Substitutions in a minibinder against a Bursaphelenchus globin domain

The starting design is a 91-residue minibinder that lays its third helix against a globin domain-containing protein from Bursaphelenchus, with further contacts from its second helix and C-terminal loop.

Target sequence: MVEVRERLLNSLKEHDVAVGPDNEQCGKDFYKYFFTNFPDLRSYFKGAEKYTADDVQKSERFEKQGKRLILACHFLASNADQPDIIKAYAREQVIRHRPFKMQHALWRAFFDVWLGYLASRGNVDEQTKQDWIQVGTVFADECVRYGKEVNIGHD

Starting binder sequence: DEEDEDFEEVLNLVIAYLAYFFQQAQNFTNVEDLEKFAEYLARYLYKYVKKNYGEDLAERGYVYLEVFLMFLINRFEDIFDEDGDEDYFDF

Folding the sequences together gives this model.
């Protein structure tokens, strides 16, 4: 429903998750949060396995990765009422990660980190949290389903 | 209503920018220059839409254009015989 899309887009605005050609800090802040709170998951970032939060904040790599992450979250929110578009986007993301040989469970785990990050920026009411879980589940489940179908990634 | 018509106009601009990018991409020989070109186009679209339609529609158009440009560039990486996406997680 349109209400889900509006709540998700509003949550991004309320938590200052900005998108635009000059908006670089939110994505770097996400990866700072990630590497601070989930250091064991750094193993999925070849070349950055021992980066500190400060290394992330100074990194051109994580400036670029951060911008892509923020774009992804805005794209999902903008299309929250269109599951077919979310699924098509998920399939493109699976193909994009072909060289990485993505572990299937990571699609869901990374979204869990996103929810923690958003909550760290301010209160997220329960309905909005459930809406993010719903969209993230549609996305992650299609990533896993398609990855298995086309033999990209592993258990 | 009038906002839906404005969004449709912005989507048409996104499509035109994608077509122009695709047409011009054949003139490039490496991914780095393609990425710089994509950044230029996305910034230009954002500024144009912000001026003519406001910030909300500029953000929306920017999101669609950047996402689709990223996927187009991924297709061109094989053509340039360069390393593709990194072998680590990166949306």
């Amino acid at each position: 429903m349109v209400e889900v899309r509006e709540r998700l887009l509003n949550s991004l605005k309320e938590h200052d998750v900005a998108v635009g050609p000059d908006n670089e800090q939110c994505g770097k802040d996400f990866y700072k949060y990630f590497f601070t709170n989930f250091p064991d998951l750094r193993s999925y970032f070849k070349g950055a396995e021992k980066y500190t939060a400060d290394d992330v904040q100074k990194s051109e790599r994580f400036e670029k990765q951060g911008k892509r992450l923020i774009l992804a979250c805005h794209f999902l929110a903008s299309n929250a009422d269109q599951p077919d578009i979310i699924k098509a986007y998920a399939r493109e993301q699976v193909i994009r990660h072909r060289p990485f040989k993505m572990q299937h469970a990571l699609w869901r785990a990374f979204f869990d980190v996103w929810l923690g990050y958003l909550a760290s920026r301010g209160n997220v009411d329960e309905q909005t949290k459930q809406d993010w879980i719903q969209v993230g589940t549609v996305f992650a489940d299609e990533c896993v389903r398609y990855g298995k179908e086309v033999n990209i990634g592993h258990d | 209503d009038e906002e839906d018509e404005d969004f449709e106009e912005v989507l048409n601009l996104v499509i035109a920018y994608l077509a122009y990018f695709f047409q011009q991409a054949q003139n490039f020989t490496n991914v780095e220059d393609l990425e710089k070109f994509a950044e230029y186009l996305a910034r230009y679209l954002y500024k144009y839409v912000k001026k003519n339609y406001g910030e909300d529609l500029a953000e929306r158009g920017y999101v669609y254009l950047e996402v689709f440009l990223m996927f187009l560039i991924n297709r061109f990486e094989d053509i340039f015989d360069e390393d593709g996406d990194e072998d680590y997680f990166d949306f």

Helix 3 runs past the target's Val19–Pro21 loop and across its Leu71, Phe75 and Tyr89. In the binder's tail, Phe89 and Phe91 nestle among largely nonpolar side chains, while Asp90 pairs with target Arg68 and Arg96. All structures and binding effects here are computed and await experimental confirmation. Each mutant is compared with the baseline, the best design so far. Substituted residues belong to the binder, and their contact partners to the target.

1. Asp56 to Thr replaces a salt-bridge partner of Lys13, and Val67 to Trp enlarges a residue lying against Phe75 and Tyr89. The mutant is predicted to destabilize the complex greatly. Trp67 keeps both neighbours, but Thr56 only grazes Lys13. The missing charge or the added bulk could be responsible.

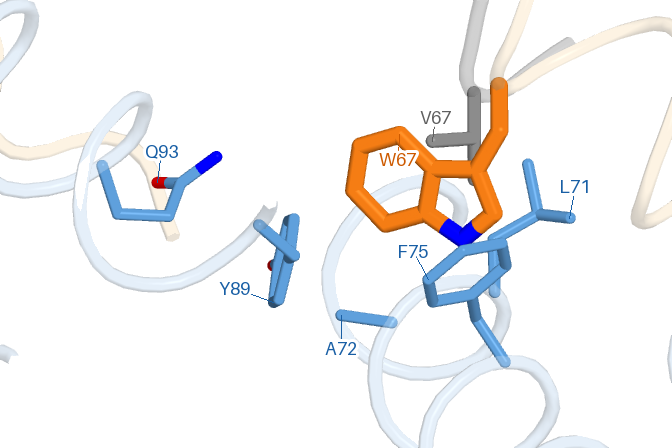
Val67 to Trp near target Leu71, Phe75 and Tyr89, with the old side chain gray, the new one orange and target residues blue. Dashes in these pictures mark polar contacts in a single prediction; the text goes by what most predictions agree on, which may be fewer bonds.

2. Tyr64 to Gln alters a residue that touches Phe75 and hydrogen-bonds to Asn79, while Phe71 to Ile alters one touching Tyr89 and Glu92. This mutant outperforms in silico and becomes the baseline. Gln64 preserves both interactions, and Ile71 retains only Glu92. Elsewhere, binder Asp4 pairs with Arg5 and binder Arg60 hydrogen-bonds to Ser78, suggesting that the smaller side chains let the binder settle differently.

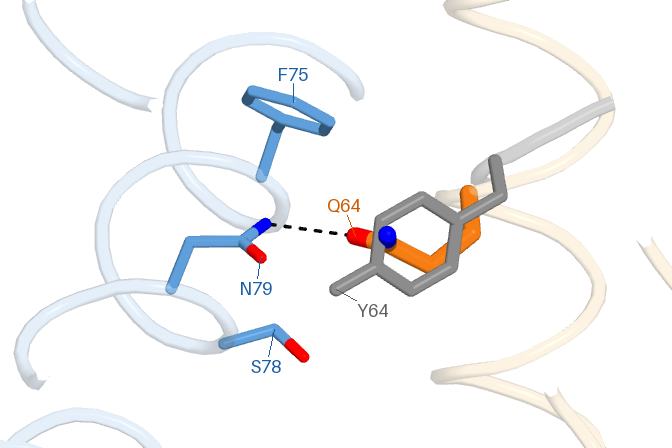
Tyr64 to Gln beside target Phe75, Ser78 and Asn79.

3. Asp4 to Phe changes the partner of Arg5. Tyr62 to Phe removes the hydroxyl from a ring that covers Val19, Gly20, Pro21 and Leu71 and hydrogen-bonds to the Gly20 backbone. In silico, the pair underperforms severely. Phe62 keeps the packing, but the Gly20 bond and the Arg5 salt bridge disappear, so polar losses may explain the decline.

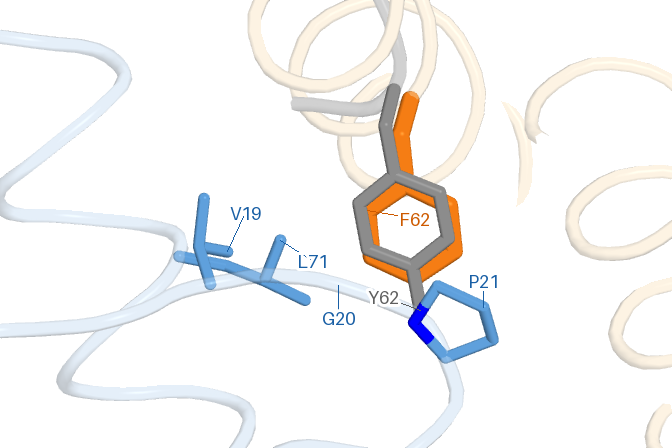
Tyr62 to Phe beside target Val19, Gly20, Pro21 and Leu71.

4. Arg43, which rests on Pro21 and pairs with Asp22, becomes Trp, and the loop-covering Tyr62 becomes Val. Marked destabilization is predicted. Trp43 finds no lasting partner, Val62 scarcely reaches Val19, and binder Tyr46 leaves Pro21. The hold on this target loop appears largely lost.

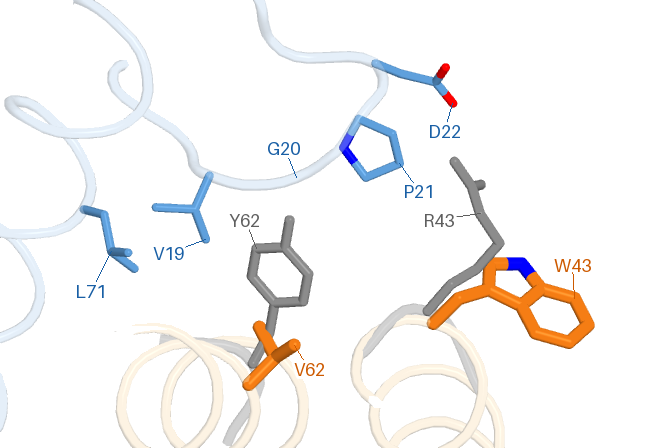
Tyr62 to Val and Arg43 to Trp around target Val19–Asp22.

5. Tyr62 to Gln removes the ring from the same loop, and Val67 to Ile adds a carbon beside Phe75 and Tyr89. The mutant underperforms by a wide margin in silico. Its position on the target is too uncertain for contacts to explain why.

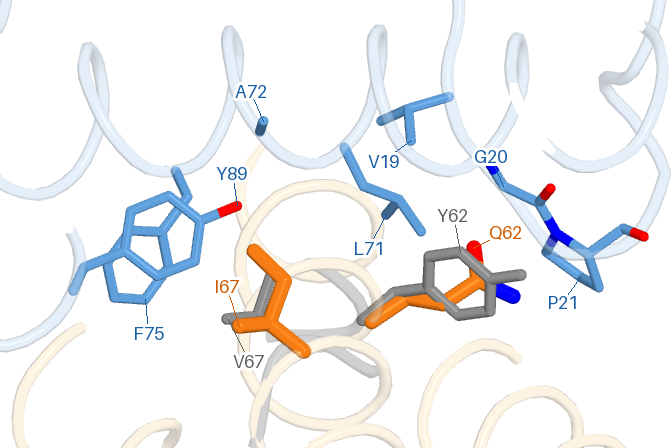
Tyr62 to Gln and Val67 to Ile, superposed on the baseline pose near target Pro21, Leu71 and Phe75.

6. Asp4 to Ala removes the charge facing Arg5, while Leu69 to Ala and Glu86 to Lys affect residues without persistent contacts. Predicted stability is essentially unchanged, and the baseline stands. Lys86 lies against Arg96 and Phe100, where repulsion from the arginine may offset the packing. The Arg5 salt bridge seems dispensable, which casts more suspicion on Tyr62 to Phe in mutant 3.

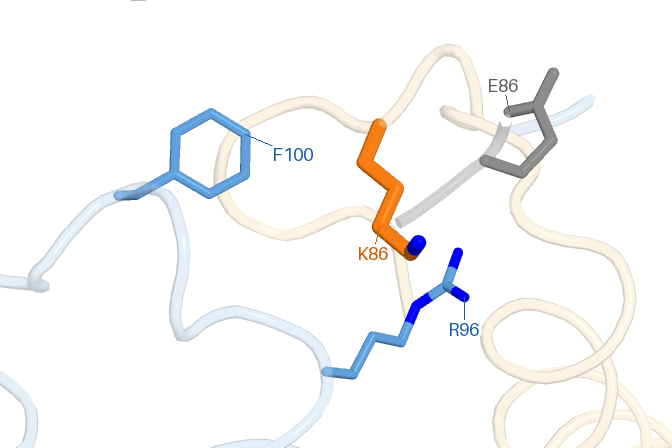
Glu86 to Lys near target Arg96 and Phe100, with the earlier binder superposed on the mutant pose.

7. Tyr46 to Asp and Gln64 to Arg introduce charges at positions touching, respectively, Pro21 and the Phe75–Asn79 surface. Together they are predicted to destabilize the complex sharply. No reliable binding arrangement emerges, leaving the cause unresolved.

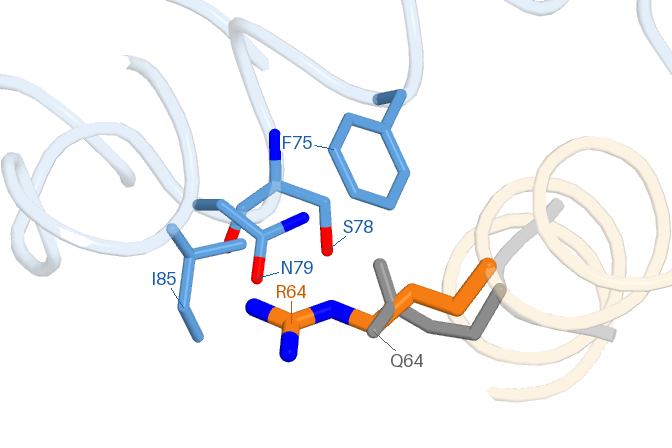
Gln64 to Arg, superposed on the baseline pose near target Phe75, Ser78 and Asn79.

8. Arg60 to Ile, Tyr62 to Val and Arg75 to Tyr replace residues bonded to Ser78, Gly20 and Glu92, respectively. The combination heavily underperforms in silico. Tyr75 hydrogen-bonds to Glu92, but Ile60 merely brushes Leu9, Val62 loses contact, and the binder shifts. As in mutant 4, valine seems too short to cover the target loop.

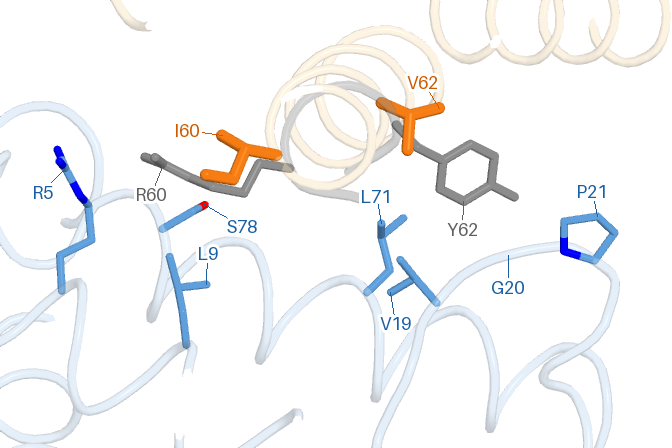
Tyr62 to Val and Arg60 to Ile near target Leu9, Val19–Pro21 and Ser78.

9. Val63 to Ala trims a residue set among Val19, Leu71, His74 and Phe75. Gln64 to Ser shortens the partner of Asn79, and Glu66 to Pro changes a neighbour of Leu71. A large destabilization is predicted, with no dependable placement of the binder. Proline may disrupt helix 3, although lost packing is also plausible.

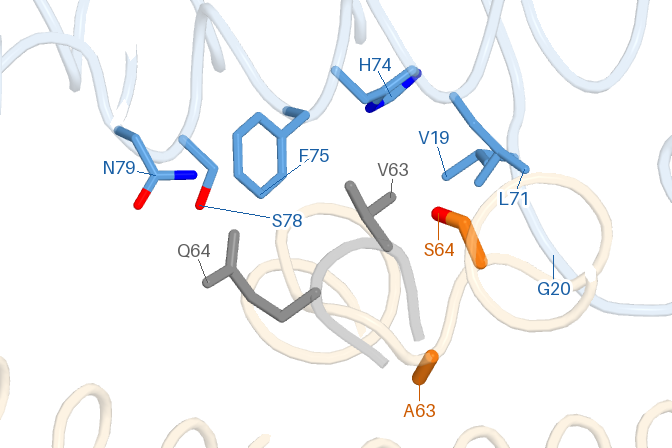
Val63 to Ala and Gln64 to Ser, superposed on the baseline pose near target His74, Phe75 and Asn79.

10. Tyr46 to Phe and Tyr62 to Leu alter two residues on Pro21, while Val67 to Ala shrinks the one on Phe75 and Tyr89. In silico, this mutant falls far below the baseline. Phe46 still meets the loop, but Leu62 loses Gly20 and Pro21, and Ala67 loses Tyr89. The binder moves, perhaps because the smaller side chains no longer seat helix 3.

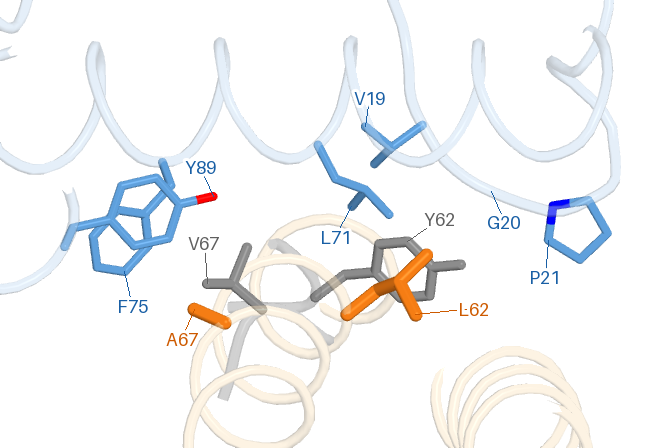
Tyr62 to Leu and Val67 to Ala near target Val19–Pro21, Phe75 and Tyr89.

11. Arg60, bonded to Ser78 and close to Arg5 and Leu9, becomes Leu. Met70, touching Arg68 and Leu71, becomes Gln, as does the noncontacting Glu82. The mutant performs comparably in silico and is not retained. Leu60 makes only glancing contacts, and Gln70 keeps Arg68 alone. Relief of repulsion from Arg5, or a new bond from binder Gln64 to Ser78, may compensate.

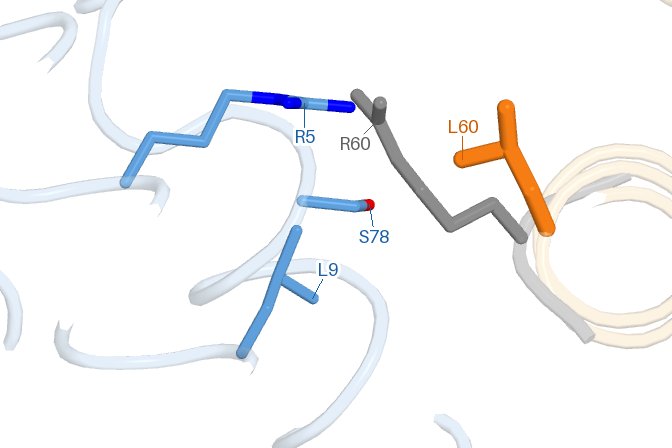
Arg60 to Leu beside target Arg5, Leu9 and Ser78.

12. Arg43 to Phe removes the charge facing Asp22, and Tyr62 to Gly removes the side chain covering Val19–Pro21. Severe destabilization is predicted. The binder cannot be placed with confidence, though weakening two holds on one loop is a plausible cause.

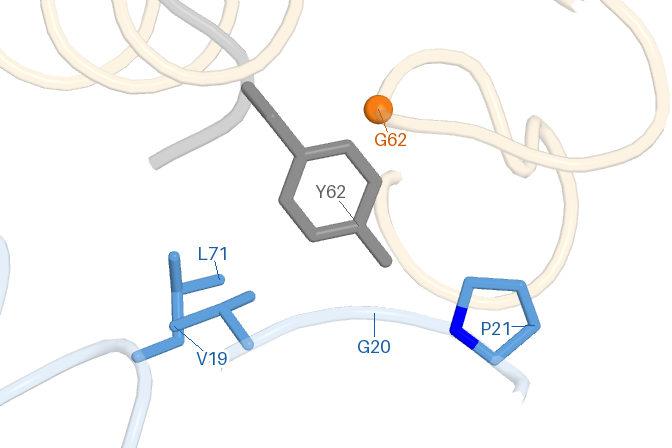
Tyr62 to Gly, superposed on the baseline pose near target Val19–Pro21 and Leu71.

13. Glu66 to Met changes a neighbour of Leu71, while Gly84 to Asp and Glu86 to Leu change tail residues with no regular partners. The trio is predicted to stabilize the complex and forms the new baseline. Met66 stays on Leu71, and Asp84 lightly touches Arg96 and Pro99. Leu86 lies against Arg96 and His97 and forms a backbone hydrogen bond with Phe100. Better nonpolar matching and a more closely held tail may both contribute.

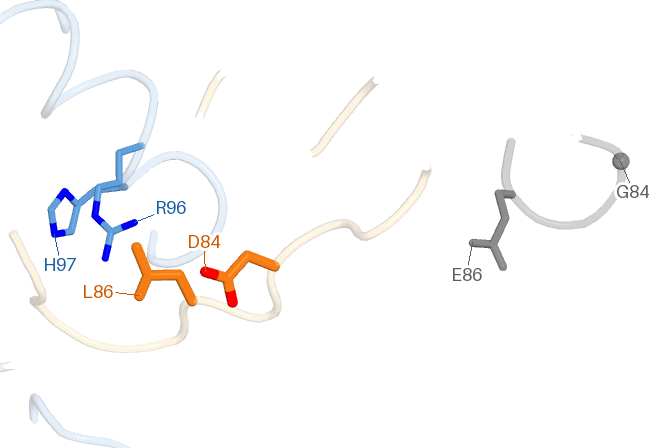
Glu86 to Leu and Gly84 to Asp near target Arg96 and His97, with the earlier binder superposed on the mutant pose.

14. Glu59 to Asp shortens a residue touching Val19, and Asp78 to Leu replaces the salt-bridge partner of Arg98. Little change is predicted, so the baseline remains. Asp59 still reaches Val19, and Leu78 rests against Arg98, perhaps making up for the lost charge pair.

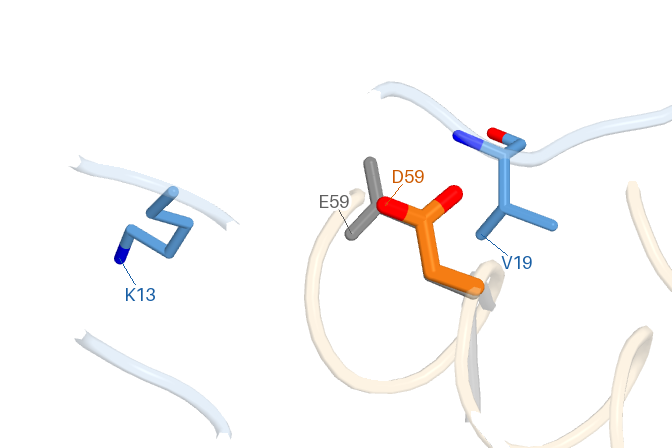
Glu59 to Asp beside target Lys13 and Val19.

15. Tyr62 to Trp enlarges the ring on Val19–Pro21 and Leu71. Asp84 to Gln neutralizes a residue grazing Arg96 and Pro99, and Asp87 to Phe replaces one paired with Lys46. The mutant underperforms in silico. Trp62 retains all four neighbours, Gln84 loses contact, and Phe87 meets Arg61 instead. Removing two acids near basic target residues may be the cost.

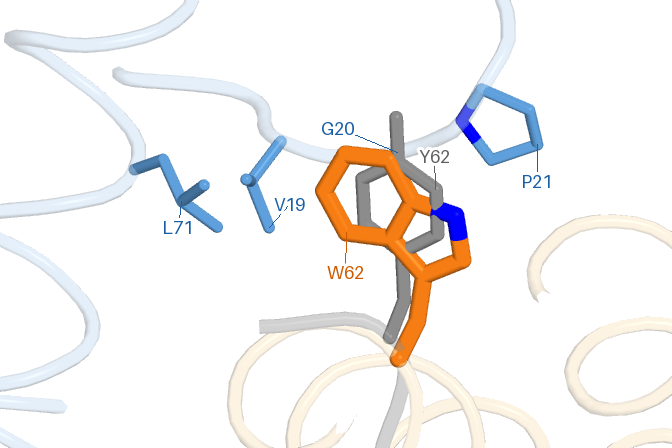
Tyr62 to Trp beside target Val19–Pro21 and Leu71.

16. Arg43 to Gln neutralizes the partner of Asp22. Phe91 to Arg replaces a ring enclosed by Arg68, Leu69, Ala72, Gln93, Phe110 and Phe139. These substitutions are predicted to destabilize the complex. Gln43 keeps only Pro21, and Arg91 makes just slight contact with Arg68, probably because its charge suits the largely nonpolar pocket poorly.

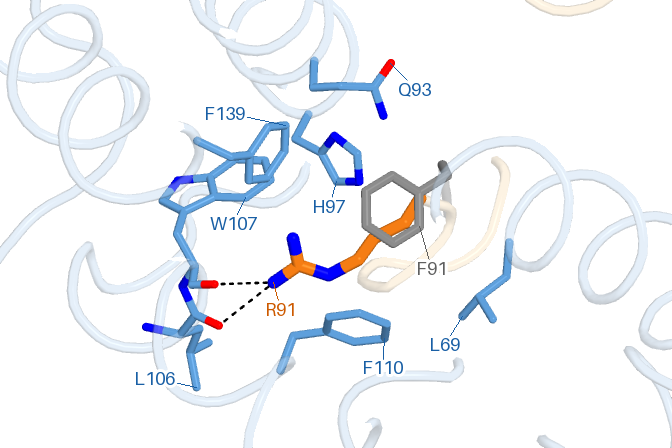
Phe91 to Arg near target Leu69, Gln93, Phe110 and Phe139.

The best design is mutant 13, which outperforms the start in silico and has a confidently modelled interface. It carries Tyr64 to Gln, Glu66 to Met, Phe71 to Ile, Gly84 to Asp and Glu86 to Leu.

Final binder sequence: DEEDEDFEEVLNLVIAYLAYFFQQAQNFTNVEDLEKFAEYLARYLYKYVKKNYGEDLAERGYVQLMVFLMILINRFEDIFDEDDDLDYFDF

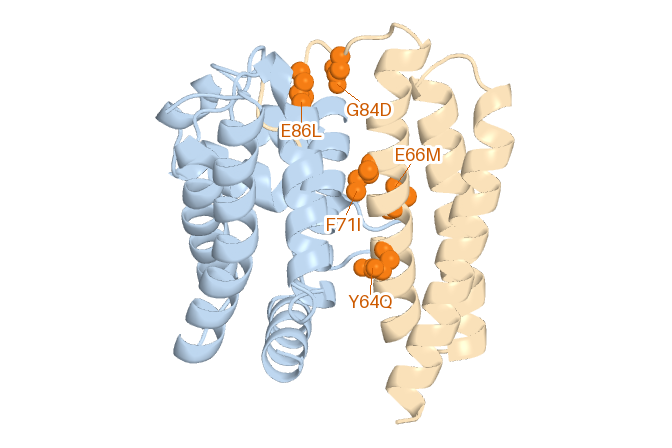
The final complex, with the target pale blue, the binder pale orange and side chains differing from the start as orange spheres.

Because every mutant combines substitutions, preferences at individual positions remain inferences. At the target's Val19–Asp22 loop, the predictions favor binder Tyr62 and Tyr46 for packing and Arg43 for charge pairing. Every mutant that replaces Tyr62 underperforms, even with another aromatic ring. Along target Leu71, Phe75 and Tyr89, they favor compact Val63 and Val67, nonpolar Met66, and Gln64 to bond with Asn79. In the tail, they favor aromatic Phe89 and Phe91 in the nonpolar pocket, Leu86 beside target His97, and acidic Asp87 and Asp90 facing basic residues, although positions 89 and 90 are never varied. Binder positions 4, 59, 60 and 78 appear more tolerant. The predictions argue against shrinking residue 62, removing the charge at 43, placing proline within helix 3, or introducing a charged side chain at 91.